The target was the copper resistance protein CopZ from Gemmatimonadota.

Target sequence: MERITLKVSGMSCGHCVQAVRKAITAVEGATLEQLAIGSATVAYDPSRTTVGALIEAVGDAGYDAQEVT

Starting antibody Fv (VH and VL, each numbered sequentially): VH: QVQLVQSGAEVKKPGSSVKVSCKASGGSFDASRVSWVRQAPGQGLEWMGWIVPISGKTNYAQKFQGRVIITADESSNTAYMELNSLKSEDTAVYYCAKRVQHYVYVNGRYVYVSNTIWGQGTMVTVSS VL: DIVLTQTPLSLPVSLGDQASISCRSSQSLLDSNGNTYLHWYLQKPGQSPKLLIYKVSYRLSGVPDRFSGSGSGTDFTLKISRVEAEDLGVYFCSQSFPTRAETFGAGTKLELK

In silico complex, binder last:
Amino acid sequence: MERITLKVSGMSCGHCVQAVRKAITAVEGATLEQLAIGSATVAYDPSRTTVGALIEAVGDAGYDAQEVT
Amino acid sequence: QVQLVQSGAEVKKPGSSVKVSCKASGGSFDASRVSWVRQAPGQGLEWMGWIVPISGKTNYAQKFQGRVIITADESSNTAYMELNSLKSEDTAVYYCAKRVQHYVYVNGRYVYVSNTIWGQGTMVTVSS
Amino acid sequence: DIVLTQTPLSLPVSLGDQASISCRSSQSLLDSNGNTYLHWYLQKPGQSPKLLIYKVSYRLSGVPDRFSGSGSGTDFTLKISRVEAEDLGVYFCSQSFPTRAETFGAGTKLELK
Repeated sequence: MERITLKVSGMSCGHCVQAVRKAITAVEGATLEQLAIGSATVAYDPSRTTVGALIEAVGDAGYDAQEVT
Repeated sequence: QVQLVQSGAEVKKPGSSVKVSCKASGGSFDASRVSWVRQAPGQGLEWMGWIVPISGKTNYAQKFQGRVIITADESSNTAYMELNSLKSEDTAVYYCAKRVQHYVYVNGRYVYVSNTIWGQGTMVTVSS
Repeated sequence: DIVLTQTPLSLPVSLGDQASISCRSSQSLLDSNGNTYLHWYLQKPGQSPKLLIYKVSYRLSGVPDRFSGSGSGTDFTLKISRVEAEDLGVYFCSQSFPTRAETFGAGTKLELK
């Protein structure tokens, strides 16, 4: 398991947080550990998924994500 | 498998409005945005906007800003596109489209891709 | 904002020919995370568009090996190594940067001579 923090732009309300939560939790091999406005901390199995897949899932939910490490 | 089913064809007069529905069946809307795309007869695809159903967040094409309203009802798995002040050049097939998660096996690794599923299209004819 | 220019707009072929379709973007489609958001669709007469190639080169399940995508930055190509009758129709490139407007190329009609 590896752990990353994503900076998530454009989150301004509780519904935005729900959208990002749902997007990340749908990715196989990833576990959402913390989620706040503008930030998500995700643990993931690098043999099953990637940071790129996490960023894309958040993007598909309408929010820009960038890796912060 | 999730399918997108749209409302039936409509004939409208100039100056009126149309509201097209797009229902997800065989599953629920997830976090992914729902896009609306139209195609005039013999023409290409033109993006109108998208909505993220769970949050209500929208993005509209500049061309349609002020004329298009995209909404969603997450509890009924239905998105709507309303186009106001119709003109004859708005005659087109209107599609909803949605991304779904898809993994492919490439070079010994699973790679995340998206597939896009499309509704069957709704013909809107604007004539006097 | 992002304009996709396809060439040619019409591509007459014989069955068994190799076909090549170009898509040029007005801006780079590569993001800071290494993703390139360029996709290819096929639309057959009377049907909705169908996604063939995702993010430049990834064929979706059920898309034959004769389809390949390539390119980088602003210049992209879809190739069909041996055209079959089921390949006829209109091909669109599209871009879908997260949170942005989506755009489509004007389309390339692949048709018999």

All structures and effects on binding described here were computed from models of the complex, not measured.

## Step 1: VH Q101P

VH Q101P, in CDR-H3, left predicted affinity essentially unchanged. The glutamine had only grazed target A23, A26, V27 and A57, and the proline grazed just A26, so there was probably little to lose. Elsewhere, VH Y103 gained a hydrogen bond to the target E28 backbone while VH Y112 lost its bond to target D60. The starting design was kept.

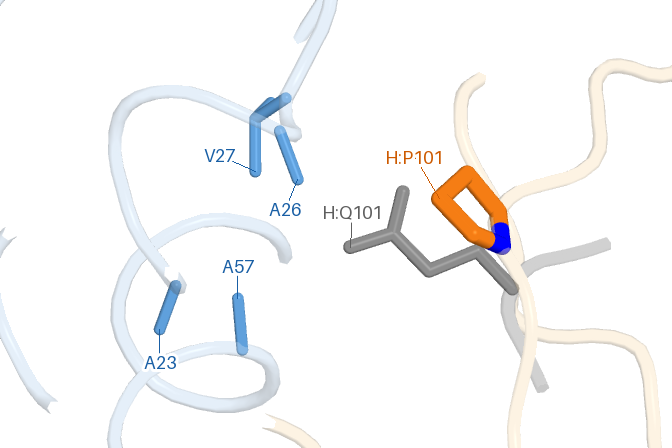
VH Q101P near target A23, A26, V27 and A57, with the old side chain gray, the new one orange and target residues blue. Only one of the repeated predictions is pictured each time, with dashes for its possible hydrogen bonds; only those that persist from model to model count as bonds in the text.

## Step 2: VH S32A, R33Q and S55D

Together, VH S32A and R33Q in CDR-H1 and S55D in CDR-H2 were predicted to impair binding severely. VH S32 had been peripheral, but VH R33 had made a backbone-to-backbone hydrogen bond with target D60, and VH S55 had packed against target H15 and hydrogen-bonded to Y63. The mutant could not be placed reliably on the target. Shifting the charge negative near an acidic surface may have hurt, though no single mutation could be blamed.

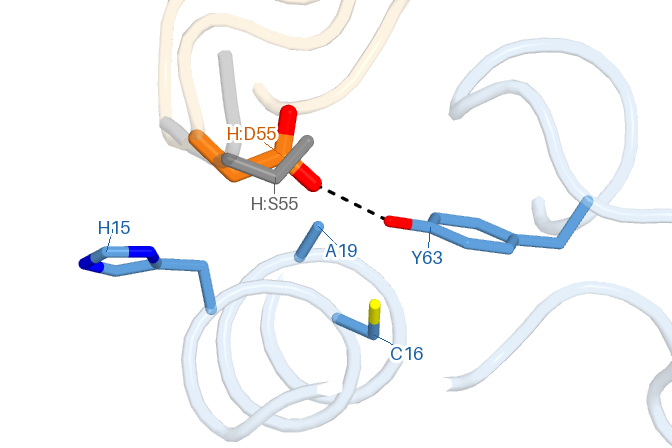
VH S55D with target H15, C16, A19 and Y63.

## Step 3: VH S114T and VL T99R

Predicted affinity decreased with VH S114T in CDR-H3 and VL T99R in CDR-L3. The serine had hydrogen-bonded to target D60, while the threonine had lain against target G62, Y63 and D64 and hydrogen-bonded to D64. No dependable binding mode emerged. Arginine complements aspartate in charge, but it may have been too long for such a close approach.

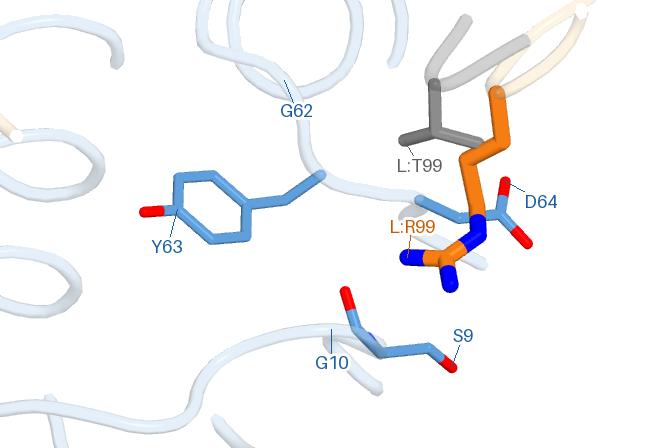
VL T99R with target S9, G10, G62, Y63 and D64.

## Step 4: VH A31G, V52A and I54R

The modelled interface deteriorated sharply with VH A31G in CDR-H1 plus V52A and I54R in CDR-H2. All the original side chains had made nonpolar contacts: VH A31 with target K22 and A23, VH V52 with target A61, and VH I54 with target Q18 and A19. The mutant's placement was uncertain, plausibly because trimming these groups and adding a charge spoiled a hydrophobic patch resting on the target's helices.

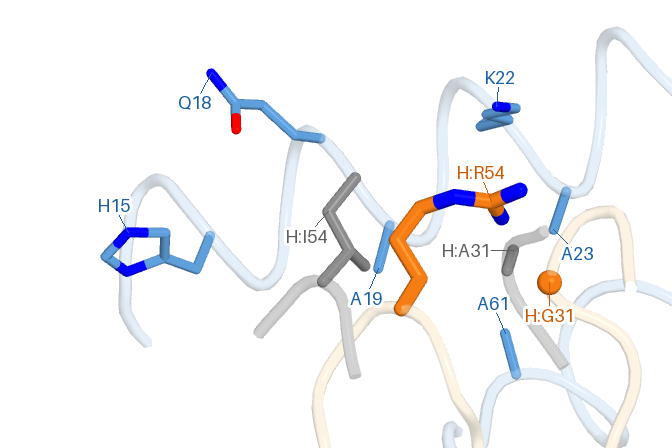
VH I54R and A31G with target H15, Q18, A19, K22, A23 and A61.

## Step 5: VH R109H and S114G

The CDR-H3 pair VH R109H and S114G was expected to leave affinity about the same. VH R109 had only brushed target T50, and neither new residue kept a stable contact. The hydrogen bond from VH S114 to target D60 thus appeared dispensable, perhaps because VH R99 already supplied that aspartate with a salt bridge. The pair was not retained.

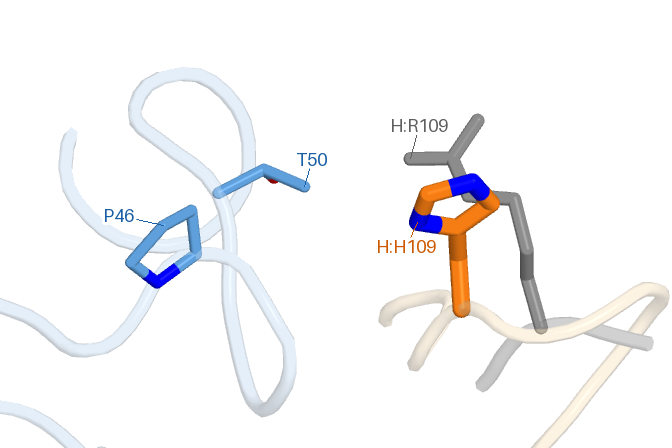
VH R109H with target P46 and T50.

## Step 6: VH Y112I

With VH Y112I in CDR-H3, the modelled interface neither improved nor deteriorated appreciably. The tyrosine had packed against target A53 and E56 and hydrogen-bonded to D60, whereas isoleucine only skimmed target R48, T49 and A53. New packing between VH I54 and target K22 may have compensated, but the aromatic ring did not seem essential. The starting design remained the best design so far.

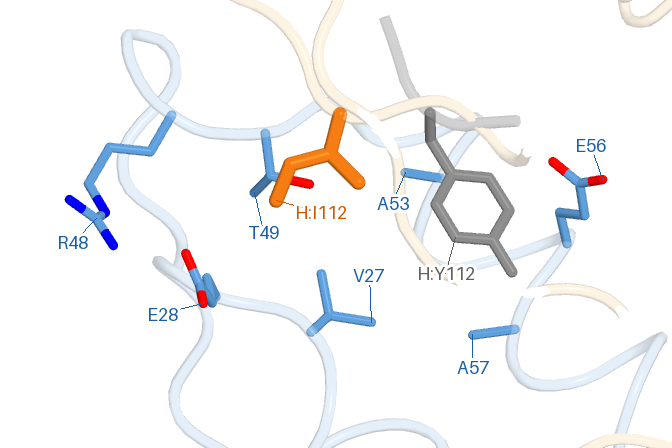
VH Y112I with target V27, E28, R48, T49, A53, E56 and A57.

## Step 7: VL T99N

VL T99N, in CDR-L3, was predicted to improve binding. Like threonine, asparagine packed against target G62 and Y63 and hydrogen-bonded to D64. It also packed against target G59 and formed hydrogen bonds with the backbones of G59 and G62, the former through its own backbone. Glycines leave the main chain accessible, which probably suited a compact polar residue. VH R33 also gained a salt bridge to target D60, although some VH packing was lost. This became the best design so far.

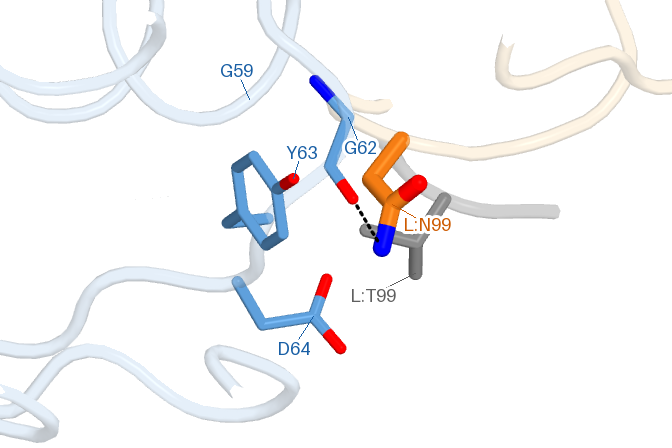
VL T99N with target G59, G62, Y63 and D64.

## Step 8: VH S55D, R99T and Y103E

A large drop in predicted affinity followed VH S55D in CDR-H2 with R99T and Y103E in CDR-H3. VH S55 had no persistent contact at this stage, but VH R99 had formed a salt bridge with target D60, and VH Y103 had packed against target E28 and bonded to its backbone. The models gave no trustworthy arrangement. Removing a positive partner for target D60 and putting glutamate beside target E28 were both plausible causes.

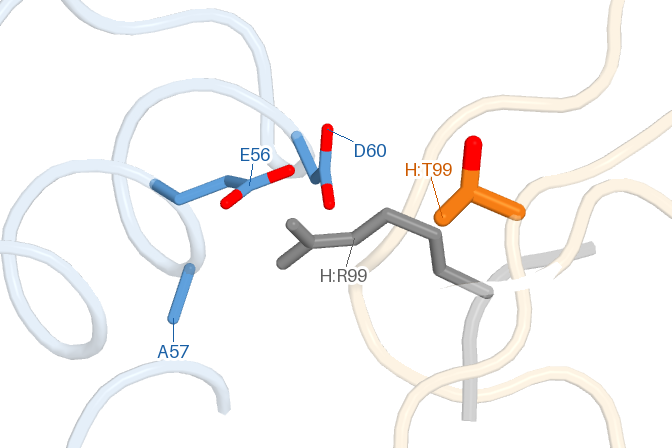
VH R99T with target E56, A57 and D60.

## Step 9: VL D31W and S96T

Predicted affinity increased greatly with VL D31W in CDR-L1 and S96T in CDR-L3. Neither original residue had held a steady contact, and afterwards the tryptophan merely grazed target I55 while the threonine stayed off the target. The visible changes were nearby: VL N33 left target A65, Q66 and E67 to pack against G52 and bond to its backbone, and VL Y37 gained a hydrogen bond to target E56. A repositioned CDR-L1, or one less negative charge near an acidic face, might explain the gain. The mutations were not tested separately, and both were carried forward.

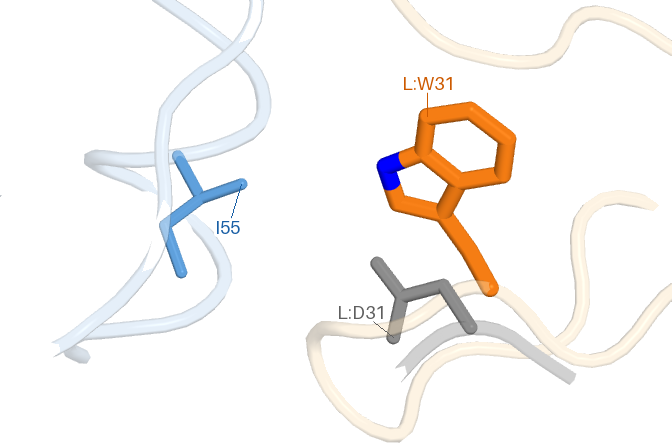
VL D31W with target I55.

## Step 10: VH A31L

VH A31L, in CDR-H1, was expected to reduce affinity. Alanine had packed against both target K22 and A23, but leucine kept only K22. The larger side chain apparently fitted less well against this helix, where a methyl group was enough. The alanine stayed.

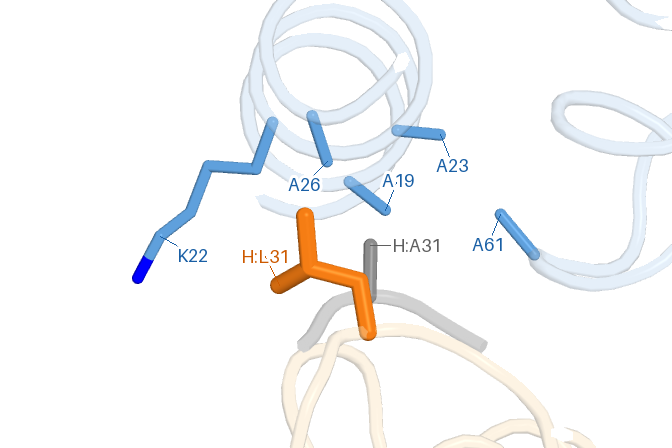
VH A31L with target A19, K22, A23, A26 and A61.

## Step 11: VH S55D and Q101R

Combining VH S55D in CDR-H2 with Q101R in CDR-H3 made no clear difference to predicted binding. The aspartate traded the serine's packing on target H15 for a hydrogen bond to Y63. The arginine gave up the glutamine's bond to the target A26 backbone without finding a steady partner, and VH K57 lost its bond to the target G62 backbone. Gains and losses seemed to cancel, and the step 9 design was kept.

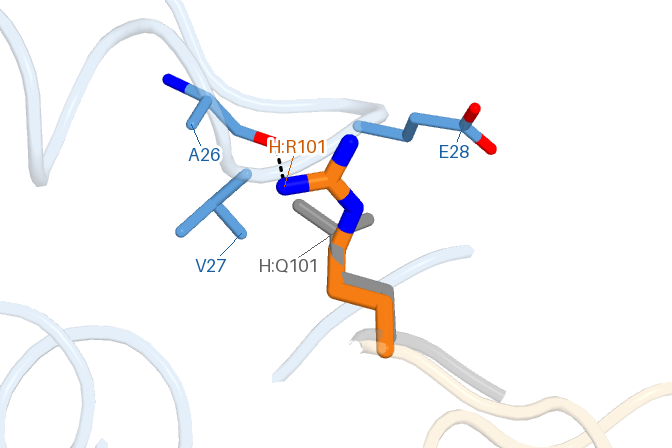
VH Q101R with target A26, V27 and E28.

## Step 12: VL N99R

VL N99R, in CDR-L3, was predicted to impair binding strongly. Arginine formed a salt bridge with target D64 and a hydrogen bond to S9, but the asparagine's close contacts with target G59, G62 and Y63 disappeared. The antibody shifted on the target, and VH R33 lost its salt bridge to target D60. In line with step 3, a long side chain here seemed to cost more in fit than it returned in charge pairing.

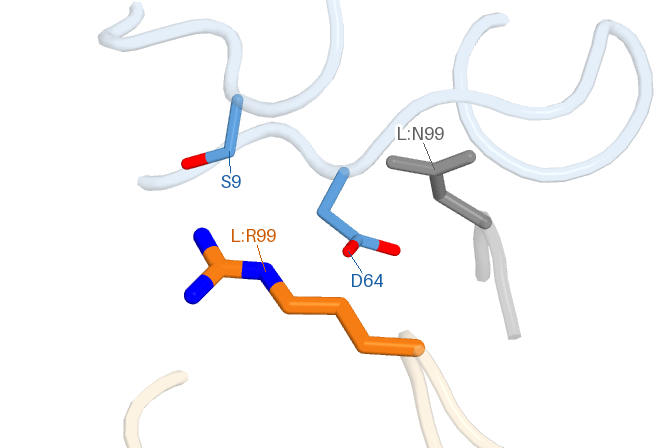
VL N99R with target S9 and D64, with the previous antibody superimposed on the new pose.

## Step 13: VH S55D, VH Q101R and VL V56A

The modelled interface improved when VH S55D and Q101R were joined by VL V56A in CDR-L2. VH D55 retained the serine's packing on target H15 and added a hydrogen bond to Y63. VH R101 exchanged the glutamine's bond to target A26 for salt bridges with E56 and D60 and packing on A57. These acidic residues lie a helical turn apart, within reach of one arginine.

Only VL V56A distinguished this design from step 11, yet neither valine nor alanine there made steady contact with the target. Its effect was presumably indirect, and the contacts did not reveal how it arose. All three mutations entered the best design so far.

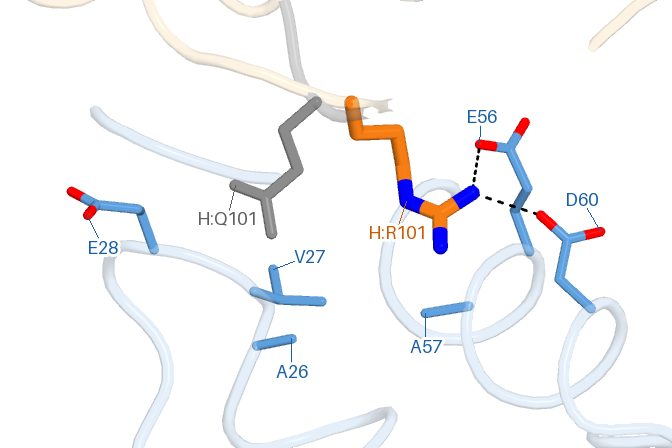
VH Q101R with target A26, V27, E28, E56, A57 and D60.

## Step 14: VH A31W, R99Y and R101N

VH A31W in CDR-H1, with R99Y and R101N in CDR-H3, was expected to reduce affinity substantially. Tryptophan kept the alanine's contacts with target K22 and A23 and added A26. However, both arginines had formed salt bridges with target E56 and D60; now VH Y99 had no lasting contact and VH N101 only hydrogen-bonded to D60. Lost charge pairing was the likeliest explanation, and the tryptophan's own effect remained unknown.

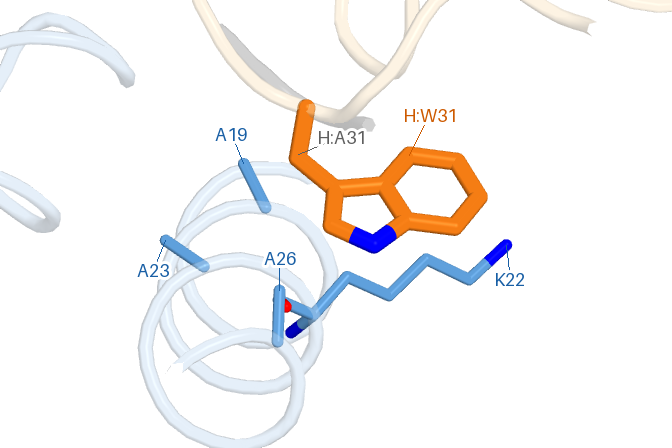
VH A31W with target A19, K22, A23 and A26.

## Step 15: VH K57T

Predicted affinity decreased steeply with VH K57T in CDR-H2. Lysine had packed against target G62 and hydrogen-bonded to its backbone, while the shorter threonine hardly reached target C16 and Y63. The antibody moved, separating VH V52 from target A61 and breaking the salt bridge from VH R33 to target D60. The lysine's length and positive charge probably helped to hold the binding orientation.

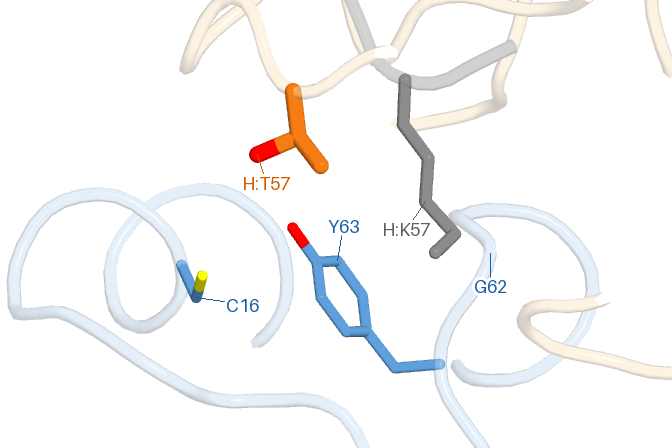
VH K57T with target C16, G62 and Y63.

## Step 16: VH D55T, VL N35M and VL Y37R

With VH D55T in CDR-H2 and VL N35M and Y37R in CDR-L1, the modelled interface deteriorated markedly. VH T55 still touched target H15 but lost the bond to Y63. VL M35 packed against target G52, I55 and E56, where asparagine had only brushed G52. VL R37 replaced the tyrosine's packing and hydrogen bond at target E56 with packing on G59 and a salt bridge to D60. Meanwhile, VH R33 lost its own bridge to D60, and VH V52 and K57 lost packing. The new contacts may have displaced more useful ones.

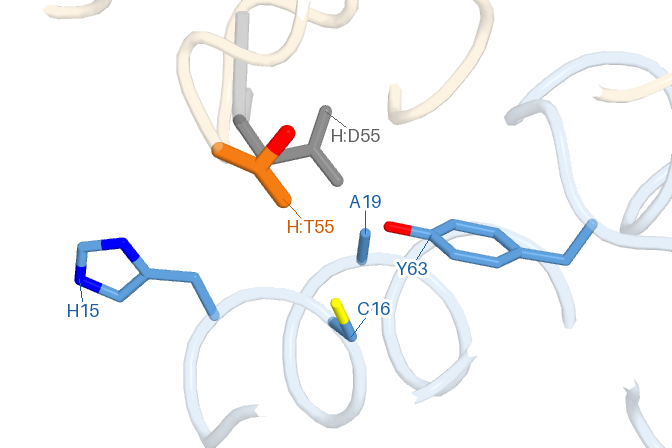
VH D55T with target H15, C16, A19 and Y63.

## Step 17: VH R33A and R101P

VH R33A in CDR-H1 and R101P in CDR-H3 were predicted to impair binding heavily. Alanine preserved the backbone hydrogen bond to target D60 but not the salt bridge. Proline lost the arginine's contacts with target E56, A57 and D60, and VH R99 also let go of E56. Proline had been tolerated in step 1, when it replaced a loosely engaged glutamine, so the loss here more likely reflected the missing positive charges.

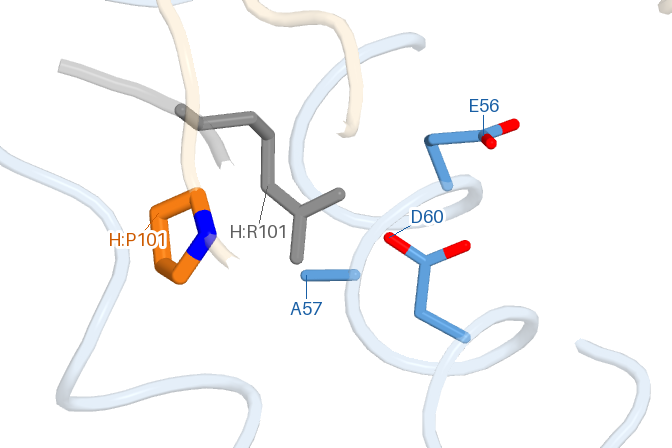
VH R101P with target E56, A57 and D60.

## The resulting design

The best design overall came from step 13 and carried VH S55D and Q101R with VL D31W, V56A, S96T and T99N. Its interface was modelled with confidence, and its predicted affinity was far above that of the starting antibody.

Final sequence: VH: QVQLVQSGAEVKKPGSSVKVSCKASGGSFDASRVSWVRQAPGQGLEWMGWIVPIDGKTNYAQKFQGRVIITADESSNTAYMELNSLKSEDTAVYYCAKRVRHYVYVNGRYVYVSNTIWGQGTMVTVSS VL: DIVLTQTPLSLPVSLGDQASISCRSSQSLLWSNGNTYLHWYLQKPGQSPKLLIYKASYRLSGVPDRFSGSGSGTDFTLKISRVEAEDLGVYFCSQTFPNRAETFGAGTKLELK

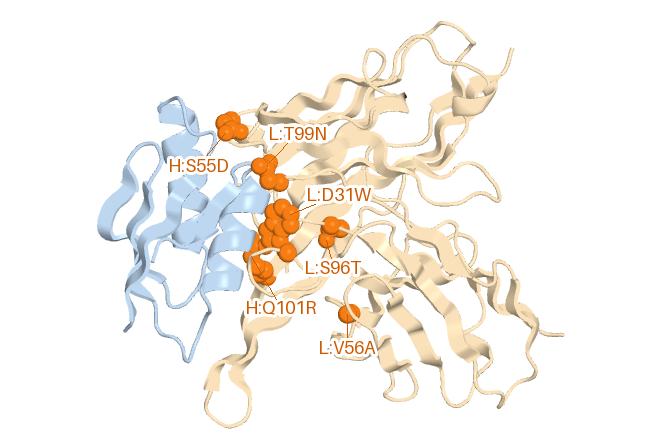
The final complex, with the target pale blue, the antibody pale orange and side chains that differ from the start shown as orange spheres.

## What the predictions favored

The predictions favored positive side chains around target E56 and D60, supplied by VH R33, R99 and R101 and VL K55, with VL Y37 and VH Y112 hydrogen-bonding to E56. From target G59 to D64, they favored close backbone contact: a compact, polar asparagine at VL 99 and a long lysine at VH 57. VL R100 provided the salt bridge to target D64.

Around target Q18 to A23 and A61, the models favored keeping the nonpolar VH A31, V52 and I54, flanked by VH D55 at target H15 and Y63 and VH E74 at target K22. The combinations VL W31 with T96, and VL A56 with VH D55 and R101, were worth keeping together.

The changes to avoid were stripping arginines from the acidic helix, shortening VH K57 to threonine, and placing leucine at VH 31 or arginine at VL 99. A new salt bridge did not improve predicted binding when it came at the expense of the surrounding fit.